A binder to this site on archaeal elongation factor 1-beta faces a surface of mixed chemistry. A helix presents a lysine among several glutamates, next to a patch of nonpolar side chains and loops bearing further acids. Covering such a surface strips water from charged groups, and the binder must offset that cost while fitting the nonpolar surface beside them.

Target sequence: MGKALVVFKVFSDPKNLDKVEEGLKNITIEDIKFQDIKREPIGFGIEVIRVGYIVPDKTDGLMPALEKAVEEVEGVNNVEMDGVNLIS

Starting antibody Fv: VH: QVQLQQSGAELVKPGASVKLSCKASGYNFNSFRMYWVKQRPGQGLEWIGEIRTRDDNTNFNEKFKSKATLTVDKSSSTAYMQLSSLTSEDSAVYYCTRGWTFKYWGQGTLVTVSA VL: DIQMTQSPASLSVSVGETVTITCRASENIGYTLAWYQQKQGKSPQLLVYATSKLADGVPSRFSGSGSGTQYSLKINSLQSEDFGSYYCQHQYGYTYTFGGGTKLEIK

A model of the two together, with the target as the first chain:
């Protein structure tokens, strides 16, 4: 049974970026592993956070929980799923 | 502080509709989903559905799909649930709760369906 | 739909005792299990989420555990304020099913 890299784009006000990054790193859902996070310029001085998590493929019911947890981090304005890549 | 203030008790006739409200304060309303839960007198909890407040996306317990309609008014930070075609089975306390962990709950609204 | 079977339905115990309430899911719920306490006439209150994480302000005498389809809430050294009803709930996939509840009464 494989694993997937799930990537979100996370939008917040610029002054909240540090707080949002910390919240995203602190999401705890069993069997889901925080992978990486970075800020990405999207033009005109605006940055978005890209955050990746490793999710076990066999427990696809965890994806809704992860998405909701990301959406509800304090300071998040909007979330877009950027991709899902099978990695094993 | 996070607060969810629900509308007052309702006494309604069978076949009617009722619209319940849940006014949120103390947080960014658009950042959290709102969930609705039913509890019949002396009985357990039953999840009805959810609404993503920023874009009105909804998801329902199949049992309640034709019974409940969920909406929000972002300008007043208020979530609504309309219950249609009421029967005695709809007599219950209805709760709103915020967030995927169901951490913050409204005080409940009693709906009594009486002929 | 994932069925949640909670046991016992009621329990009569004395202050100071240790109790365990169990919840069985009809399929693997991936640790997405929460526990709620409800006092009579009040709204439910979150005790535990993600199987074992205590909500803010919940005393350490409460603990959650489990995996797969079997989950438990344990209350060590029961206090008078712990009497009431307890519900498990899964948060797996797109549905949120509660267990039938456990009424904890003073003996």
């Amino acid at each position: 049974m494989g694993k997937a890299l799930v990537v979100f784009k996370v939008f917040s006000d610029p002054k909240n970026l540090d707080k949002v990054e910390e919240g995203l790193k602190n999401i705890t859902i069993e069997d889901i592993k925080f992978q990486d996070i970075k800020r990405e310029p999207i033009g005109f001085g605006i940055e978005v956070i890209r955050v990746g998590y490793i999710v076990p493929d066999k427990t696809d019911g965890l994806m809704p929980a992860l998405e909701k947890a990301v959406e509800e981090v304090e300071g998040v304005n909007n979330v877009e799923m950027d991709g899902v890549n099978l990695i094993s | 502080q996070v607060q969810l203030q629900q509308s007052g008790a309702e006494l309604v006739k069978p076949g009617a509709s009722v619209k319940l409200s849940c006014k949120a304060s103390g947080y960014n309303f658009n950042s959290f989903r709102m969930y609705w839960v039913k509890q019949r007198p002396g009985q357990g909890l039953e999840w009805i559905g959810e609404i993503r407040t920023r874009d009105d996306n909804t998801n329902f317990n199949e049992k309640f799909k034709s019974k409940a309609t969920l909406t929000v008014d972002k300008s007043s930070s208020t979530a609504y649930m309309q219950l249609s075609s009421l029967t005695s089975e709809d007599s219950a306390v209805y709760y709103c709760t915020r967030g995927w962990t169901f951490k913050y709950w409204g005080q409940g609204t009693l709906v009594t369906v009486s002929a | 739909d994932i069925q949640m079977t909670q046991s016992p339905a009621s329990l009569s115990v004395s202050v100071g005792e240790t109790v365990t309430i169990t919840c069985r899911a009809s399929e693997n719920i991936g640790y997405t299990l929460a526990w709620y306490q409800q006092k009579q006439g009040k709204s439910p209150q979150l005790l535990v989420y993600a199987t074992s994480k205590l909500a803010d302000g919940v005393p350490s005498r409460f603990s959650g555990s489990g995996s797969g389809t079997q989950y438990s809430l344990k209350i060590n050294s029961l206090q008078s304020e712990d009497f009431g009803s307890y519900y498990c709930q899964h948060q797996y996939g797109y549905t949120y099913t509660f267990g039938g509840g456990t009424k904890l009464e003073i003996k």

All structures here are predicted, and every change in binding is calculated from them rather than measured. Residues are numbered sequentially along each chain, not by an antibody convention. Binder residues are marked heavy-chain or light-chain, and unmarked residues belong to the target.

At the outset, the heavy chain meets the charged group of E67, K68, E71 and E72, while the light chain lies mainly over T28, E30, G61, L62 and P64. Each candidate is made from the parent, meaning the best design so far, and is compared with it.

## Heavy-chain G99H

The substitution G99H in the heavy chain is predicted to weaken binding. The glycine, in CDR-H3, only grazes E72, and the histidine variant cannot be placed reliably on the target. A ring may be hard to accommodate here, but there are no dependable contacts to test that idea.

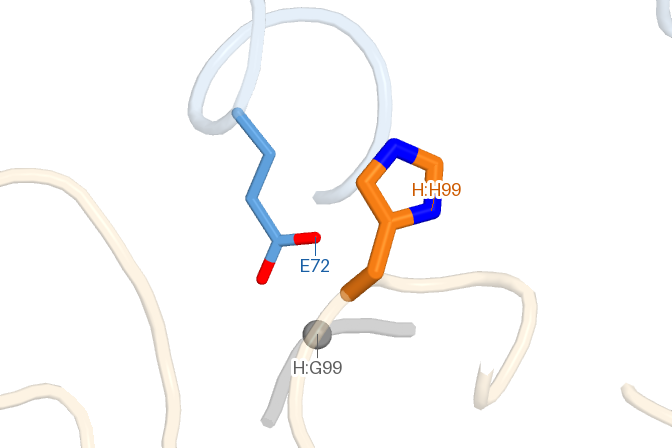
Heavy-chain G99H near E72, with the old side chain in gray, the new one in orange and the target's residues in blue. Throughout, dashed lines are the polar contacts of just the one model drawn; some don't hold up in repeat predictions, and the text doesn't count them.

## Heavy-chain F32I and Y35P

With heavy-chain F32I and Y35P, predicted affinity falls. In the parent's CDR-H1, the phenylalanine rests against E72 and the tyrosine lightly touches K68 and E72. The candidate has no trustworthy bound structure. Proline may disturb the backbone, although the two effects cannot be separated.

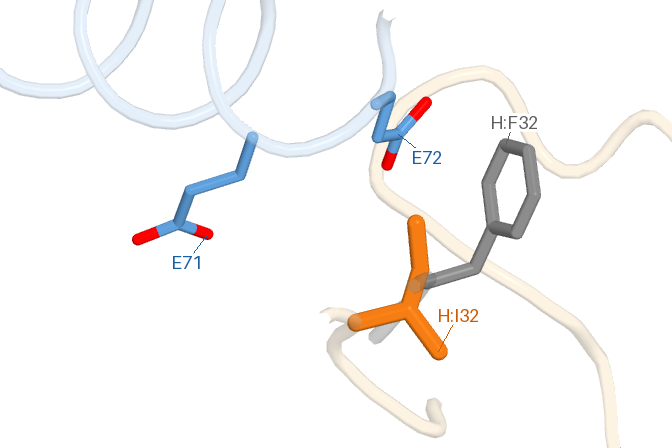
Heavy-chain F32I beside E71 and E72.

## Heavy-chain F32G and G99E

Heavy-chain F32G and G99E together are expected to enhance affinity, and this candidate becomes the parent. Glycine gives up the ring's packing against E72, while the new glutamate only brushes that residue. The gains appear nearby, where heavy-chain S31 forms a hydrogen bond to the E71 backbone and heavy-chain Y35 forms one to E72. The pair may let CDR-H1 settle more favorably against the helix.

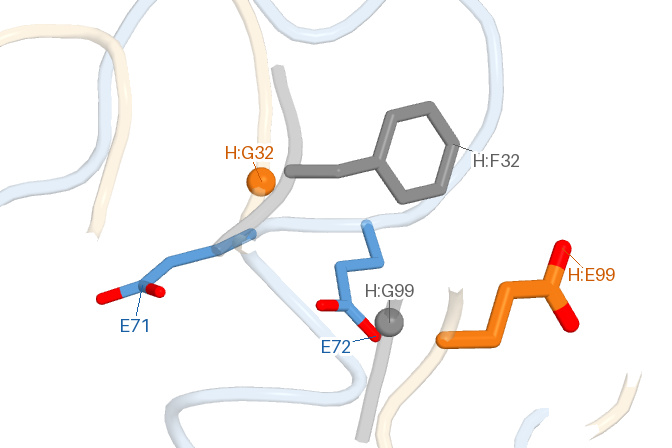
Heavy-chain F32G and G99E with E71 and E72.

## Heavy-chain E99V and light-chain Y92F

The candidate bearing heavy-chain E99V and light-chain Y92F comes out behind in the prediction. Valine, like glutamate, hardly meets E72, and the CDR-L3 ring, now without its hydroxyl, shifts from G61 and L62 to T59 and G61. Heavy-chain R52 and R98 gain salt bridges to E67 and E72 respectively, so the contacts do not readily explain the decline.

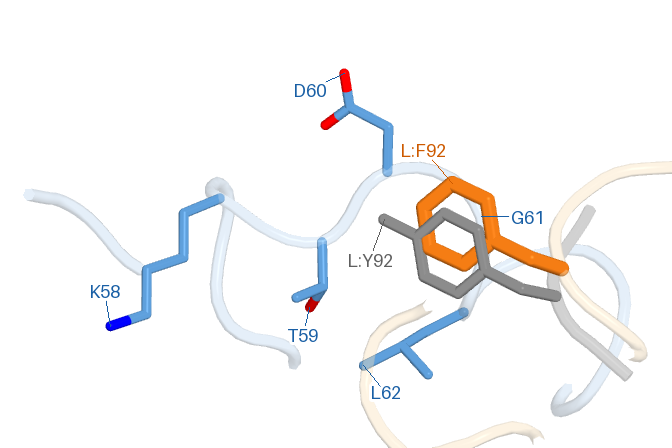
Light-chain Y92F alongside the target segment from K58 to L62.

## Heavy-chain E50S

Heavy-chain E50S is predicted to weaken binding greatly. The CDR-H2 glutamate forms a salt bridge with K68, and with serine no reliable binding geometry emerges. A short, neutral side chain presumably leaves the lysine without its countercharge.

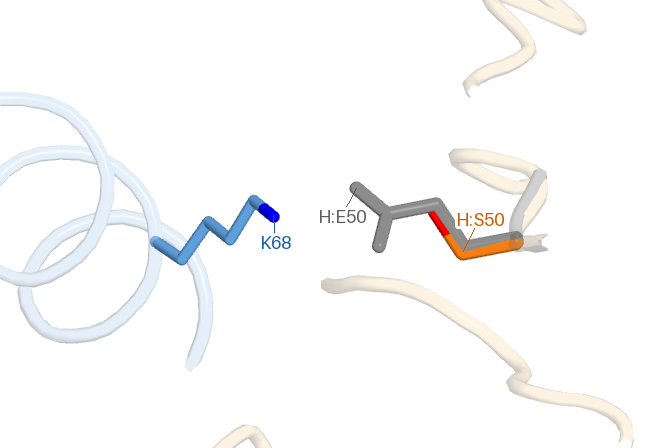
Heavy-chain E50S near K68, with the variant overlaid on the parent's pose.

## Light-chain Y94W and Y96N

With light-chain Y94W and Y96N, predicted affinity rises, and both CDR-L3 substitutions are carried forward. Tryptophan keeps the packing against P64 and extends it to K68, whereas asparagine gives up the tyrosine's hydrogen bond to K68. Heavy-chain R33 no longer holds its positive charge close to that lysine, heavy-chain R52 gains a salt bridge to E67, and heavy-chain N28 bonds to the V76 backbone. Broader packing and less repulsion may outweigh the lost bond.

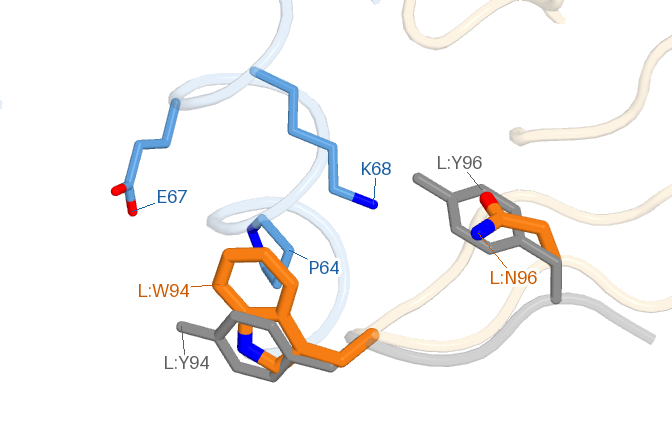
Light-chain Y94W and Y96N with P64, E67 and K68.

## Heavy-chain W100L

Heavy-chain W100L is expected to reduce affinity sharply. The CDR-H3 tryptophan spans I29, A65, K68 and A69. Leucine retains the hydrogen bond from its backbone to E72 but loses I29 and A69, and hydrogen bonds from heavy-chain N28 and R33 also disappear. Hydrophobicity alone seems insufficient without the reach of a broad ring.

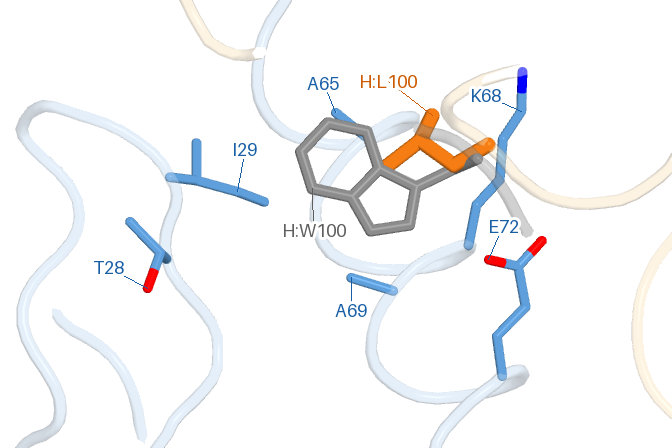
Heavy-chain W100L among I29, A65, K68, A69 and E72.

## Light-chain T32V

Light-chain T32V comes out ahead in the prediction and joins the parent. The CDR-L1 threonine scarcely reaches L62, whereas valine packs against it. Exchanging a hydroxyl for a methyl preserves the branched shape and probably suits the nonpolar leucine better. At E72, heavy-chain W100 gains packing while heavy-chain R33 loses a backbone hydrogen bond.

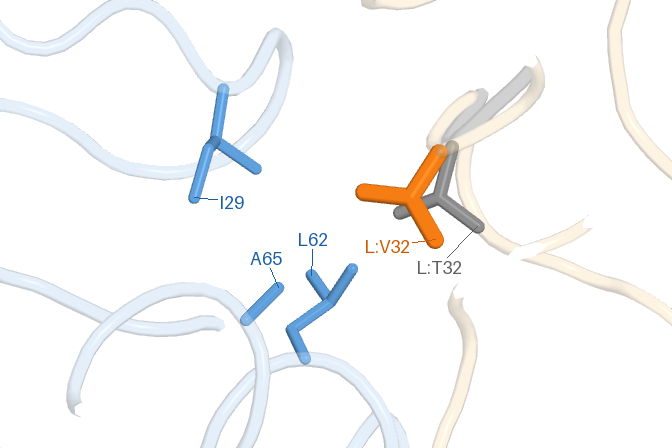
Light-chain T32V with I29, L62 and A65.

## Heavy-chain E99G and W100F

Combining heavy-chain E99G and W100F is predicted to weaken binding. Glycine remains marginal to E72, and phenylalanine preserves the tryptophan's contacts except for A65. The light chain also rearranges, gaining some contacts but losing those of light-chain V32 with L62 and light-chain Y31 with E30 and D31. The smaller ring may contribute, but its effect is not isolated.

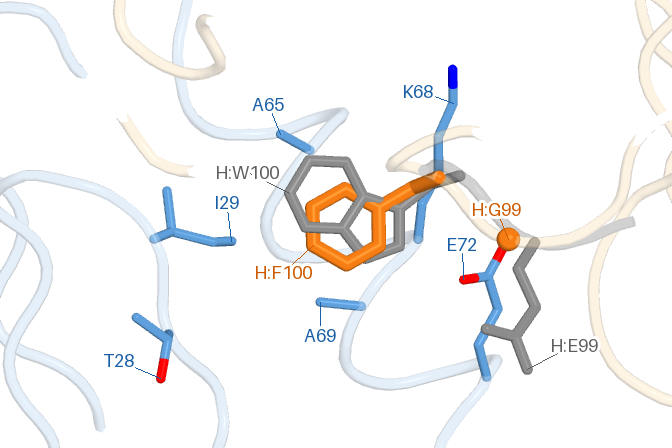
Heavy-chain W100F and E99G with I29, A65, K68, A69 and E72.

## Heavy-chain R54K and light-chain N96Y

When heavy-chain R54K accompanies light-chain N96Y, predicted affinity falls steeply. The CDR-H2 arginine both packs against N78 and hydrogen-bonds to it. Lysine keeps the bond and adds another to the V79 backbone, but loses the packing. Tyrosine restores its bond to K68, while heavy-chain W100 stops packing against E72. Additional hydrogen bonds evidently do not guarantee a better prediction.

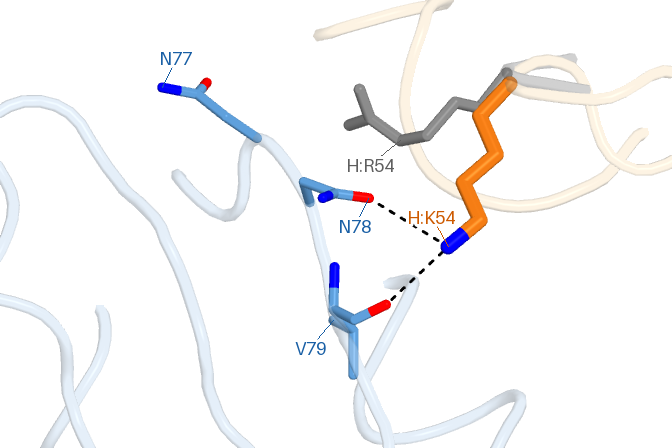
Heavy-chain R54K beside N77, N78 and V79.

## Heavy-chain R33W and W100Y

Heavy-chain R33W and W100Y leave predicted affinity essentially unchanged, so the parent stays. The new tryptophan still lies against K68, trades the arginine's salt bridge with E71 for a hydrogen bond, and bonds through its backbone to E72. Tyrosine covers A65, K68 and A69 but no longer packs against I29 or E72. The substitutions may each be tolerated, or their effects may cancel.

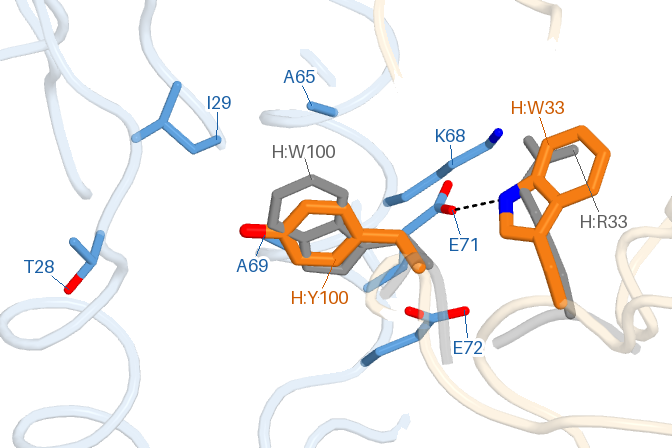
Heavy-chain W100Y and R33W with I29, A65, K68, A69, E71 and E72.

## Heavy-chain N28Q and light-chain V32A

The pairing of heavy-chain N28Q with light-chain V32A comes out far behind in the prediction. Glutamine preserves the CDR-H1 hydrogen bond to N77, although nearby heavy-chain S31 loses its bond to the V76 backbone. Alanine is too short to maintain the valine's packing against L62. Either loss could matter.

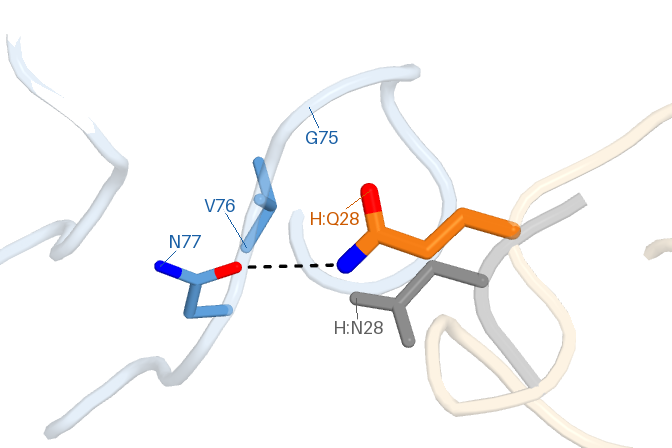
Heavy-chain N28Q near G75, V76 and N77.

## Light-chain N96Y

On its own, light-chain N96Y is expected to reduce affinity. Tyrosine hydrogen-bonds to K68, which asparagine hardly touches, so the contacts do not account for the result. The comparison nevertheless supports asparagine in this parent. It also suggests that heavy-chain R54K adds a penalty of its own, since the candidate carrying both fares much worse.

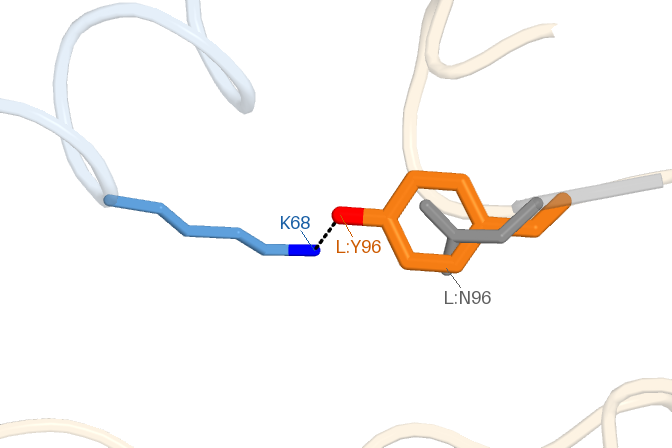
Light-chain N96Y beside K68.

## Light-chain Y49I

With light-chain Y49I, predicted affinity falls. Neither side chain at this framework position makes a persistent contact with the target. An indirect effect on neighboring loops is possible, but the interface offers no direct explanation.

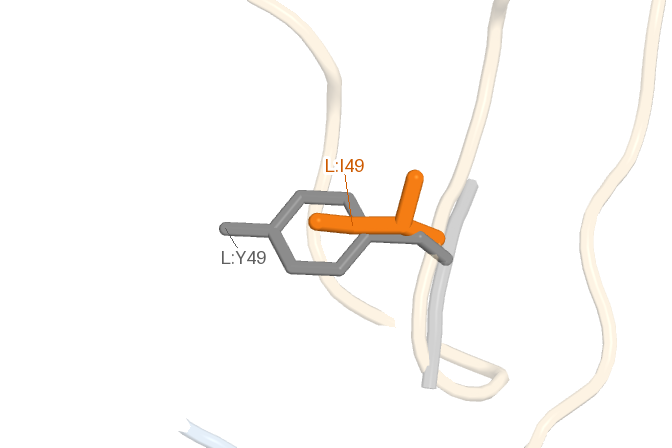
Light-chain Y49I, with no target residue near enough to be shown.

## Heavy-chain Y35Q and R54L

Heavy-chain Y35Q and R54L are predicted to weaken binding substantially. Glutamine fails to replace the tyrosine's hydrogen bond to E72, and leucine rests against N78 without being able to bond to it. Heavy-chain E99 also presses against E72, bringing two acids together. The lost polar contacts are plausible causes, in unknown proportion.

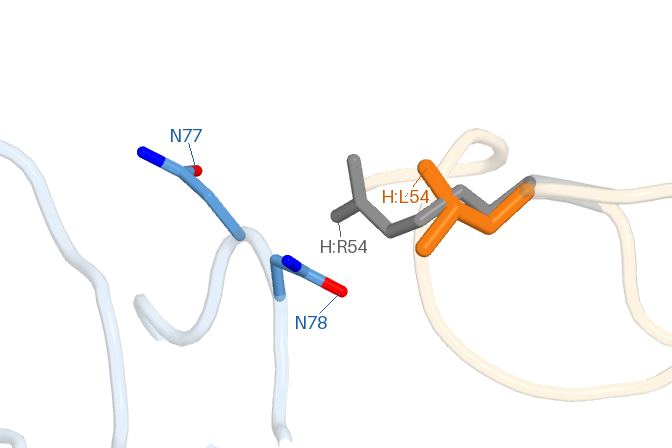
Heavy-chain R54L with N77 and N78.

## Heavy-chain R54L and R98N

When heavy-chain R54L is paired instead with heavy-chain R98N, predicted affinity again falls sharply. Leucine once more keeps only the packing against N78, and asparagine loses the CDR-H3 arginine's glancing contact with E72. Removing two positive charges near an acidic surface may be costly. The recurrence casts suspicion on heavy-chain R54L without isolating it.

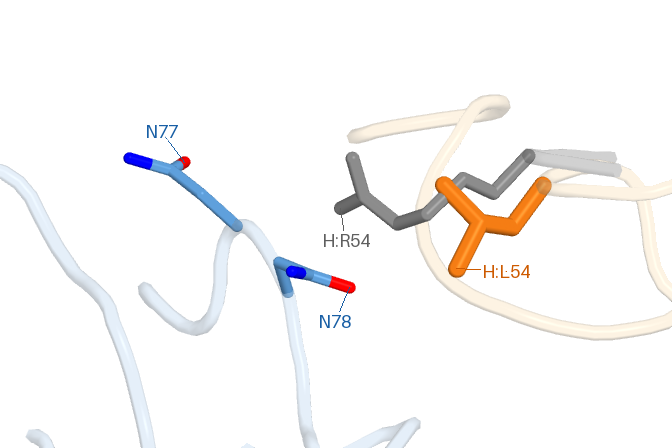
Heavy-chain R54L in this candidate, beside N77 and N78.

## Heavy-chain E50Y

Heavy-chain E50Y is expected to reduce affinity greatly. It removes the salt-bridge partner of K68, and the resulting complex cannot be modelled with confidence. Since small serine and large tyrosine fare similarly, the missing negative charge is a likelier cause than size.

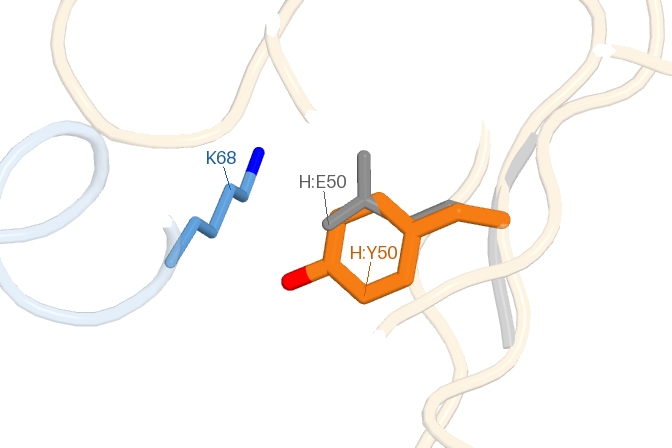
Heavy-chain E50Y near K68, with the variant superimposed on the parent's pose.

## Heavy-chain Y35T and light-chain Y31N

The candidate with heavy-chain Y35T and light-chain Y31N comes out far behind in the prediction. Threonine loses the hydrogen bond to E72, and heavy-chain E99 comes close to that like-charged residue. The CDR-L1 asparagine still lies against E30 and exchanges packing against D31 for a hydrogen bond. The changes around E72 echo those seen with heavy-chain Y35Q, though losing the light-chain ring may also count.

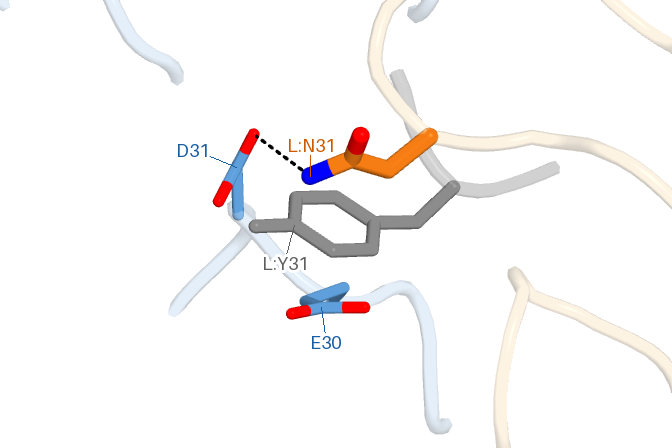
Light-chain Y31N with E30 and D31.

## The resulting design and the preferences of the site

The best design overall is the parent established by light-chain T32V, which also carries heavy-chain F32G and G99E and light-chain Y94W and Y96N. Its interface is modelled with confidence, and its predicted affinity is far above that of the starting Fv.

Final sequence: VH: QVQLQQSGAELVKPGASVKLSCKASGYNFNSGRMYWVKQRPGQGLEWIGEIRTRDDNTNFNEKFKSKATLTVDKSSSTAYMQLSSLTSEDSAVYYCTREWTFKYWGQGTLVTVSA VL: DIQMTQSPASLSVSVGETVTITCRASENIGYVLAWYQQKQGKSPQLLVYATSKLADGVPSRFSGSGSGTQYSLKINSLQSEDFGSYYCQHQYGWTNTFGGGTKLEIK

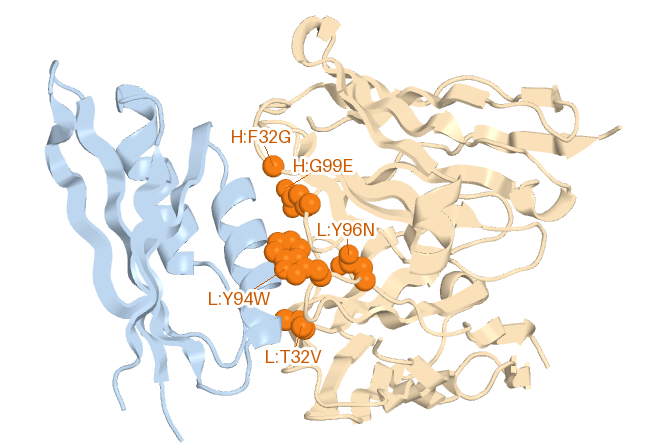
The whole final complex, with the target in pale blue, the binder in pale orange and the side chains that differ from the start as orange spheres.

The predictions favor a binder that answers both kinds of charge on the helix. The clearest requirement is an acid at heavy-chain position 50, opposite K68. Heavy-chain R52 and R33 supply positive charge toward E67 and E71, although the latter can give way to tryptophan when heavy-chain W100Y accompanies it. Heavy-chain Y35 and R54 appear to be preferred as long hydrogen-bonding partners for E72 and N78, on the evidence of paired substitutions.

For the nonpolar surface, the predictions favor a broad aromatic ring at heavy-chain position 100, where tryptophan reaches from I29 across the helix, and a branched nonpolar valine at light-chain position 32 against L62. Light-chain W94 with the small N96 suits the region around P64 and K68, and heavy-chain G32 and E99 are supported as a pair.

The changes to avoid are neutralizing the partner of K68, replacing the central tryptophan with a smaller aliphatic residue, and removing the hydrogen-bond donors to E72 and N78. Light-chain Y49 is also best retained despite its lack of steady contact. An extra hydrogen bond, as light-chain N96Y shows, is not in itself a reason to expect tighter binding.